# A minibinder against a clostridial FCP1 homology domain

The target is an FCP1 homology domain-containing protein from Clostridia.

Target sequence: MKALFLDIDGVVCLHNEATGLNWGKGNDDFFDADCCRRLKEIIDITGCKIVLSSSWRLFPESIRLMFKQFKPYGITREDFLGKTPSLQDRGDEILAYIKKHPQIEKFVALDDEEYNSYAFPYGRLLLTKEESGITEMIKNKCIQMLI

Starting binder: MELTREAREALRALARIARHLPVDLSELLRSFIRVFREDPEFVRVLRSIMESGDKAEALRRALREIR

In silico complex, binder last:
């Protein structure tokens, strides 16, 4: 099985002027459309399952909101394998998940920040820039790493 | 203000929930305080927002400061 460990902030929910709170604008779709389409392409091409590694995993409200944001792009709960446990470092949380799920034969982590784990295999971390997220270049490299 | 990565991301998620879901903001803040109970810096921020006369404005201010 191929797994994609997915962060939300700086990956599909960008940190630029669009991340400002636009109270009263009626814009219910705030995940970046291109990033979400590219994520759908990664899923469709590689057959990977998503594991949520974001702090969004900690609350049922943020998980519900995430799936509302993904719905227009055909990304659903069936594309998700689970969510990482809570430890001190995201790299160690990802490794703990992999240890409990030996069916995972390949993985990539998509994230806009490096981890502090010295055990994490950083060649599997694909860093985004928080203002642009999943670019075409990031998408293509993610596919190459998972195929 | 010096928050952990997890607390910064949680604060952003809280703001998105408050804007996009019909929730009681005070109850939401108490839920976040329970989850982050071992992070006294973040609990202090969340309590400050909860005790504010204008919680939405206090939340917006906190979001600006974590950048």
């Amino acid at each position: 099985m191929k797994a994609l460990f997915l962060d939300i902030d700086g990956v599909v929910c960008l940190h630029n002027e669009a991340t400002g709170l636009n109270w009263g604008k009626g814009n219910d779709d705030f995940f970046d459309a291109d990033c979400c389409r590219r994520l759908k392409e990664i899923i469709d091409i590689t057959g990977c399952k998503i594991v949520l590694s974001s702090s969004w995993r900690l609350f049922p409200e943020s998980i519900r909101l995430m799936f509302k944001q993904f719905k227009p792009y055909g990304i659903t709960r069936e594309d998700f394998l689970g969510k990482t446990p809570s430890l001190q470092d995201r790299g160690d949380e990802i490794l703990a998940y992999i240890k409990k799920h030996p069916q995972i034969e390949k993985f990539v982590a998509l994230d806009d920040e490096e981890y502090n784990s010295y055990a994490f295999p950083y060649g599997r971390l694909l860093l985004t820039k928080e203002e642009s997220g999943i670019t075409e270049m990031i998408k293509n490299k993610c596919i190459q790493m998972l195929i | 203000m010096e928050l952990t990565r997890e607390a910064r991301e949680a604060l952003r998620a809280l703001a998105r929930i408050a804007r996009h879901l019909p929730v009681d903001l005070s109850e939401l803040l108490r839920s976040f305080i329970r989850v982050f109970r071992e992070d006294p810096e973040f609990v202090r921020v969340l309590r400050s927002i909860m005790e504010s006369g204008d919680k939405a404005e206090a939340l917006r201010r906190a979001l600006r400061e974590i950048r």

All structures and binding effects described here were computed, and none was measured.

## Around the target's F59 and E61

The first variant combined S26R in binder helix 2 with M50P in helix 3. Neither original residue made a lasting contact with the target. Predicted affinity was much lower, and the binder had no reliable placement. Proline may have disrupted helix 3, though its effect could not be separated from the arginine's.

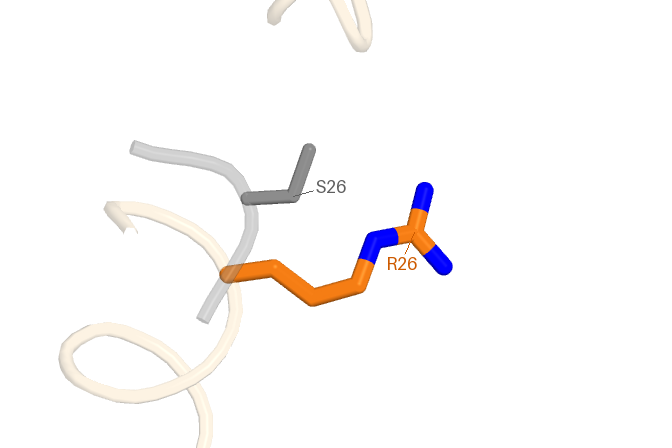
The S26R site, with no target residue near enough to draw; close-ups show old side chains in gray, new ones in orange and target residues in blue. Each close-up shows one of several predicted models, with close polar atoms joined by dashes; a bond that most other predictions lack is treated as absent in the text.

F32L and V35S changed two helix 2 residues that both rested against the target's F59. The modelled interaction got much weaker. L32 still reached F59, but S35 did not, and hydrogen bonds from helix 1 rearranged. Thinner nonpolar cover for the phenyl ring was a plausible cause.

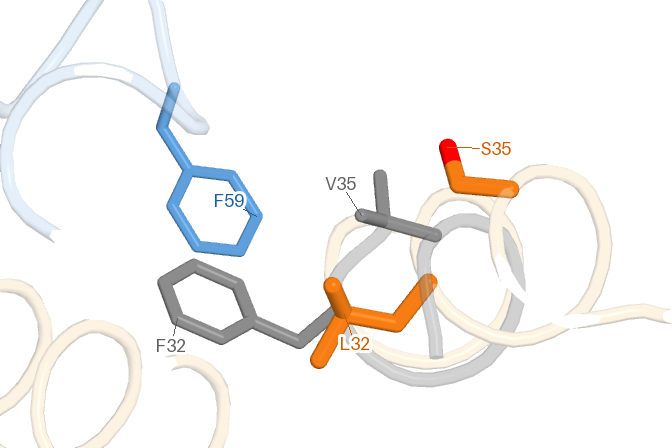
F32L and V35S beside the target's F59.

E9T and I17Q both lay in helix 1. E9 had hydrogen-bonded to the target's S55 and formed a salt bridge with its R90, while I17 lay against its E61 and S62. The pair was predicted to impair binding severely. No dependable complex emerged, so the loss could not be traced to particular contacts.

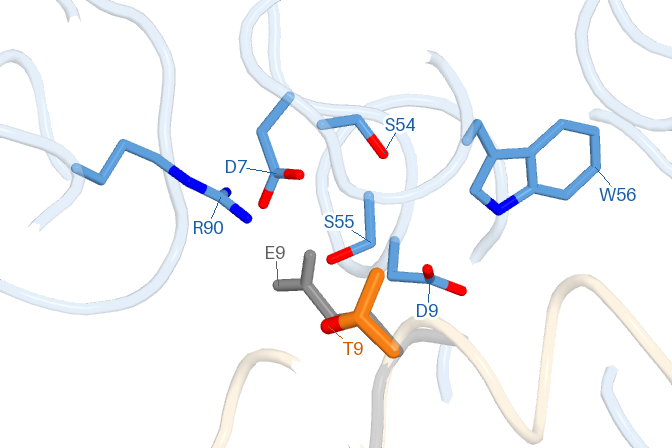
E9T laid onto the earlier pose, with the target's D7, D9, S55, W56 and R90.

I17V, on its own, trimmed one carbon from the side chain facing the target's E61 and S62. Predicted affinity was higher, and this variant became the template. V17 kept both contacts and binder L28 now met E61, although binder R19 and L63 gave up contacts elsewhere. The smaller branched residue perhaps let the binder settle more comfortably against that target helix.

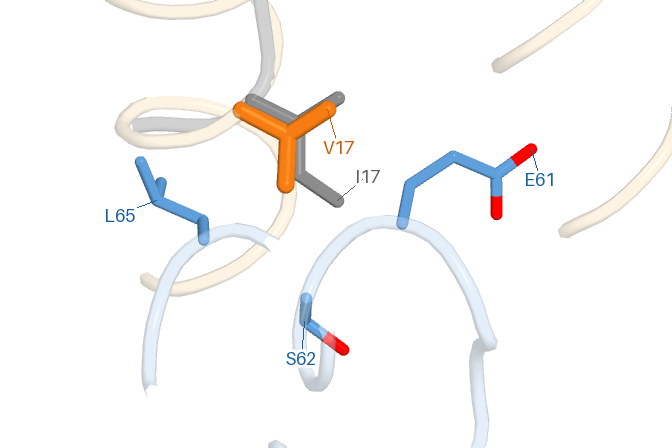
I17V with the target's E61, S62 and L65.

A18M enlarged a helix 1 residue with no regular target contact, and V35D replaced the valine against the target's F59. Together they were predicted to weaken binding greatly, leaving the binder's position uncertain. A carboxylate would be a poor neighbour for a phenyl ring, but methionine might also have crowded the binder's own fold.

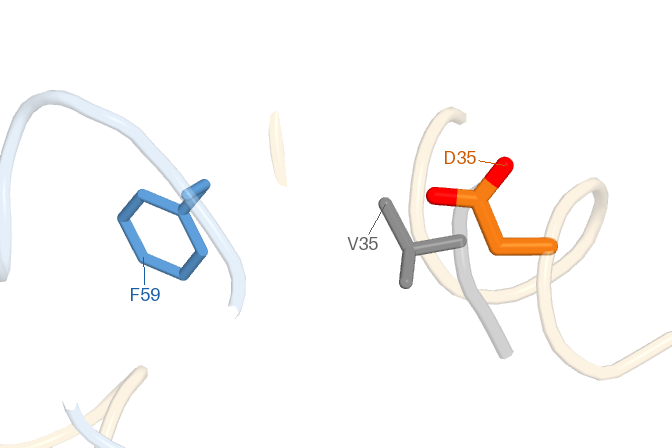
V35D next to the target's F59.

## The end of helix 1 and its neighbours

R19H changed a helix 1 residue that lay against the target's L21, and R60E a helix 4 residue that only grazed the target's N22 and W23. Predicted affinity was essentially unchanged, and the template was kept. H19 brushed W23, E60 had no persistent partner, and binder R16 picked up W23. Neither replaced arginine seemed essential at this edge.

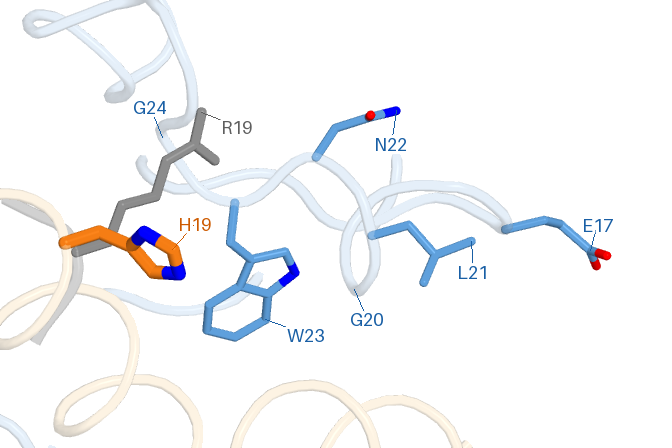
R19H near the target's L21, N22 and W23.

L28Q made a polar residue of the helix 2 leucine resting on the target's E61. The modelled interface deteriorated sharply. Q28 only skimmed the target's F59, and the whole binder shifted: its E6 left the target's S55 and R57 for Q88 and the backbone of R90. In this template, the leucine apparently helped hold the binder in register.

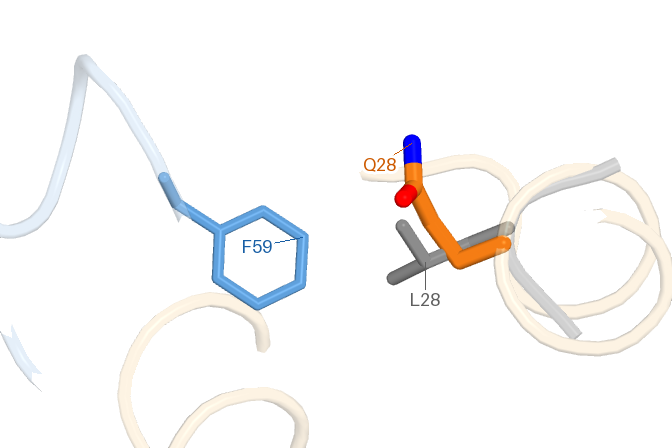
L28Q near the target's F59, with the old binder laid onto the new pose.

L21E and V23I fell in the binder loop after helix 1, where L21 touched the target's E61 and L65 and V23 had no settled contact. The modelled interaction got weaker. E21 formed a salt bridge with the target's K68 and I23 reached E61, but an exposed ion pair probably did not repay the lost nonpolar contact with L65.

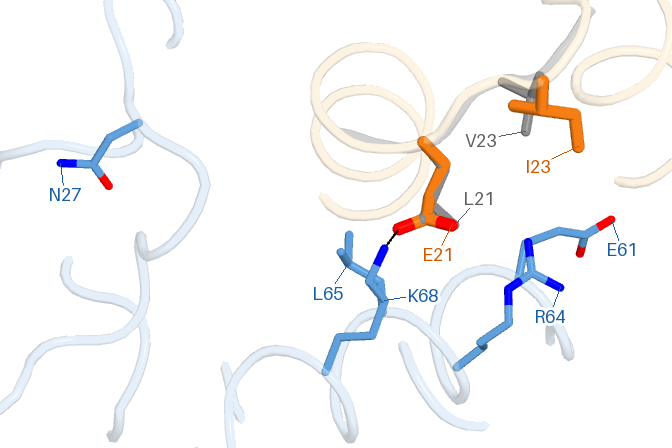
L21E and V23I with the target's E61, R64, L65 and K68.

## The charged start of helix 1

E9Q came with R12K. Binder E9 bonded to the target's S55 and R90 while sitting near the acidic D7 and E113, and R12 just reached the target's D9. Predicted affinity fell a long way. Q9 hydrogen-bonded to D7, S55 and R90, and K12 still grazed D9. The salt bridge with R90 may have been worth more than relief from nearby negative charge, although the lysine could have contributed.

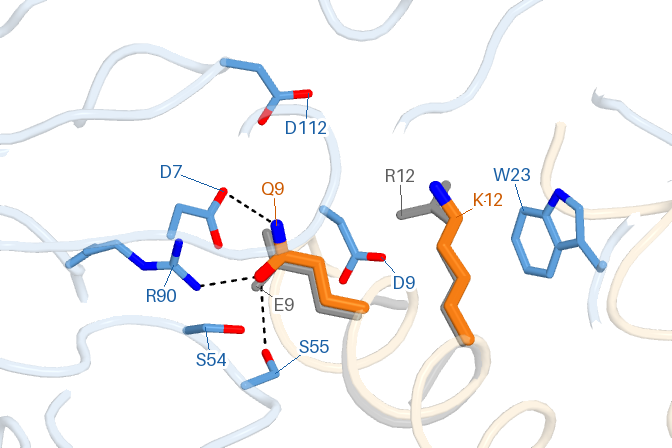
E9Q and R12K with the target's D7, D9, S55 and R90.

R5L was paired with L63E. Binder R5 formed salt bridges with the target's D7, D111, D112 and E113, and L63, in helix 4, leaned on its T19. The variant was predicted to impair binding heavily. L5 retained only a contact with E113, while E63 hydrogen-bonded to the target's W23. Leaving the acidic cluster without its positive partner was the likelier cause.

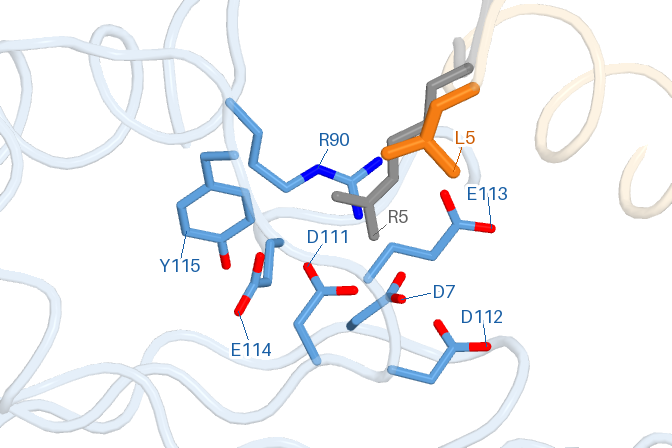
R5L facing the target's D7, R90, D111, D112 and E113.

E6Y and L63F introduced two aromatic rings. Binder E6 had hydrogen-bonded to the target's S55, paired with R57 and touched L58, and L63 lay on the target's T19. The modelled interaction became far weaker. Y6 bonded instead to the target's E93 and the backbone of R90, and F63 met the target's L21. These contacts apparently could not replace those the glutamate had made.

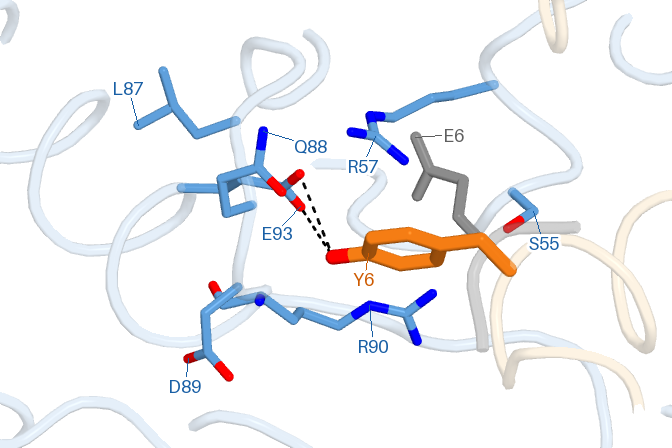
E6Y among the target's S55, R57, R90 and E93.

E9Y and L21T replaced the binder's link to the target's S55 and R90 and its loop contact with E61 and L65. Predicted affinity was far lower. Y9 lay against the target's D9 and hydrogen-bonded to D112 and E130, while T21 lost touch. Both positions had given up their original partners, so either could have been responsible.

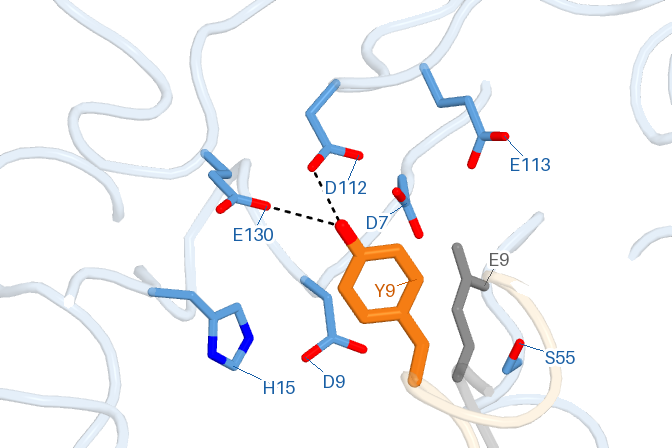
E9Y with the target's D9, S55, D112 and E130.

E6N, alone, put a shorter, neutral side chain at the position that engaged the target's S55, R57 and L58. It was predicted to weaken binding. N6 kept a hydrogen bond to S55 but lost the R57 salt bridge and the L58 contact, suggesting that glutamate's charge and reach both mattered.

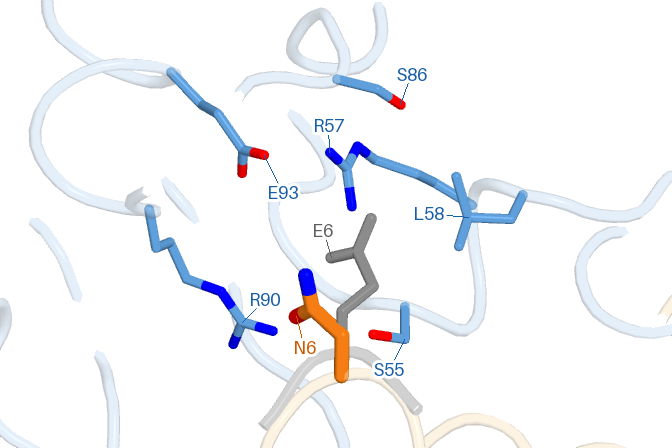
E6N with the target's S55, R57 and L58.

## The length of helix 1 and its flanking helices

H20F was combined with L28Q. Binder H20 sat against the target's F30 and L65, and L28 against its E61. The modelled interface deteriorated greatly. F20 kept L65 but exchanged F30 for W23, and Q28 lay on F59 instead of E61. Since L28Q alone had already been very costly in this template, little could be concluded about the phenylalanine.

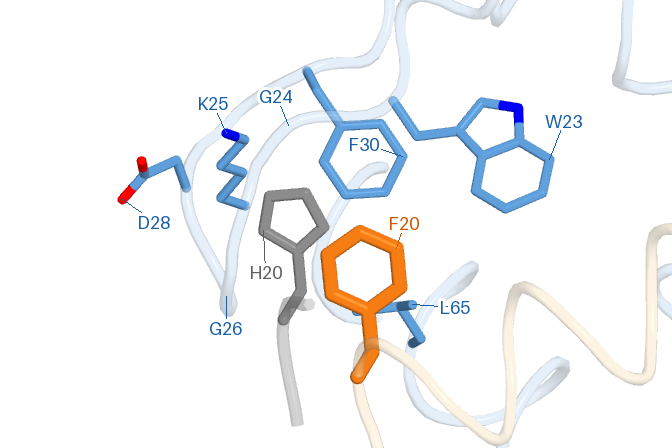
H20F with the target's W23, F30 and L65.

R5E reversed the charge facing the target's D7, D111, D112 and E113, and A15L enlarged a helix 1 residue then free of steady target contacts. The pair was predicted to weaken binding drastically, and no trustworthy pose was found. Repulsion from the acidic cluster was the natural inference, though the leucine was not tested separately.

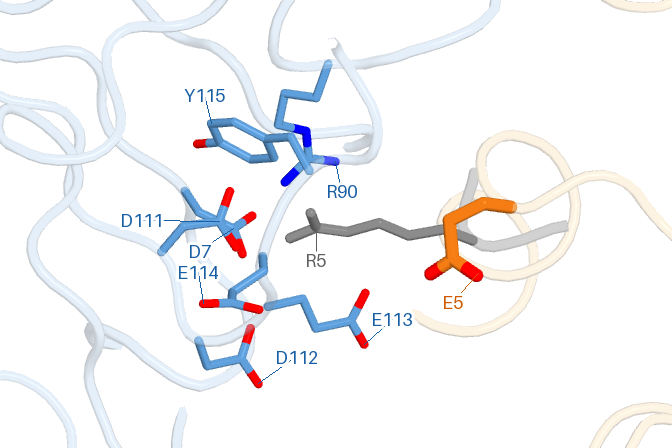
R5E facing the target's D7, D111, D112 and E113.

F32H changed the binder ring lying on the target's F59, and L63V shortened the residue against its T19. The modelled interaction got stronger, and both mutations entered the template. H32 stayed on F59, while V63 moved onto the target's L21 and W23. Binder V17 also gained the target's L65, and R67 formed a salt bridge with its E130. Keeping a flat ring while trimming helix 4 may have allowed a closer fit, but neither mutation could be credited alone.

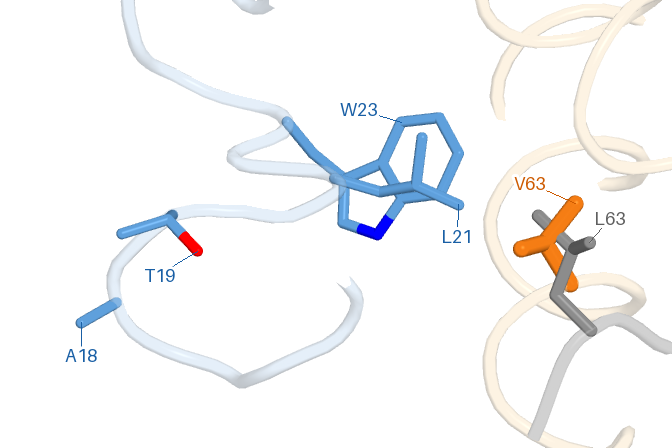
L63V with the target's T19, L21 and W23.

R16Y was tried with L28Q. Binder R16, in helix 1, lay across the target's L21, F30 and W56, and L28 still touched E61. The variant was predicted to improve binding, and both mutations were carried forward. Y16 nestled among the target's C13, W23, F30 and W56, and Q28 touched and hydrogen-bonded to E61, although binder R67 lost its salt bridge. Tyrosine plausibly suited this aromatic pocket. It, or the changes at 32 and 63, may have steadied the pose enough for glutamine to find E61, which it had missed in both earlier variants.

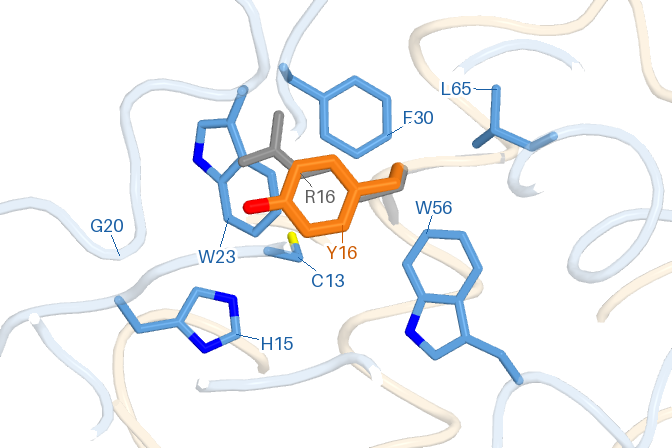
R16Y among the target's C13, W23, F30 and W56.

R5K kept a positive charge at the target's acidic cluster, and A10K lengthened a helix 1 residue that had only light contact with its S55. Predicted affinity was much lower. K5 paired with D7, D111 and D112 but lost the salt bridge to E113. K10 reached the target's S55, F59 and S62, while binder E6 lost its bonds to the S55 backbone and R57. Lysine may have been a poor substitute for arginine's broad guanidinium group, or K10 may have pushed the helix out of place.

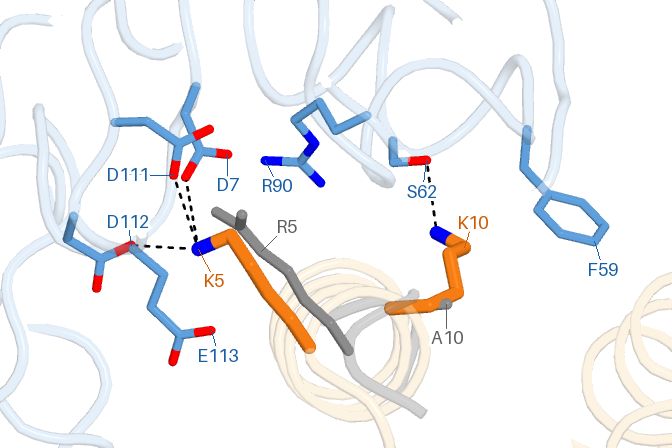
R5K and A10K with the target's D7, F59, S62 and D111 to E113.

## The complete interface

The best design carried R16Y, I17V, L28Q, F32H and L63V. Its predicted affinity was far higher than the starting binder's, and its interface was modelled with confidence.

Final binder: MELTREAREALRALAYVARHLPVDLSEQLRSHIRVFREDPEFVRVLRSIMESGDKAEALRRAVREIR

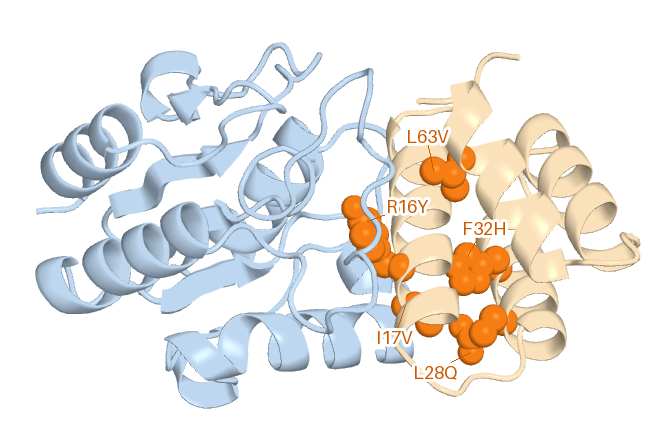
The final complex, with the target in pale blue, the binder in pale orange and side chains changed from the start as orange spheres.

The predictions favored a charged anchor at the start of helix 1: arginine at binder position 5 for the target's D7 and D111 to E113, glutamate at 6 for S55 and R57, and glutamate at 9 for S55 and R90. Every variant that altered one of these had lower predicted affinity, even with conservative replacements, though only E6N was tested alone.

Further along, they favored tyrosine at 16 among the target's W23, F30 and W56, valine at 17 against E61, S62 and L65, and the original H20 and L21 covering L65. The target's F59 was best served by a ring at binder position 32 alongside the nonpolar V35 and F36. Valine at 63 and glutamine at 28 were favored only in combination with other mutations, the latter when it could bond to E61.

The changes to avoid, on these predictions, were disturbing the charged anchor and trading nonpolar contacts at binder positions 21 or 35 for polar ones. Proline in helix 3 and enlarging the alanines at 10, 15 or 18 were also suspect, although each appeared only alongside another mutation.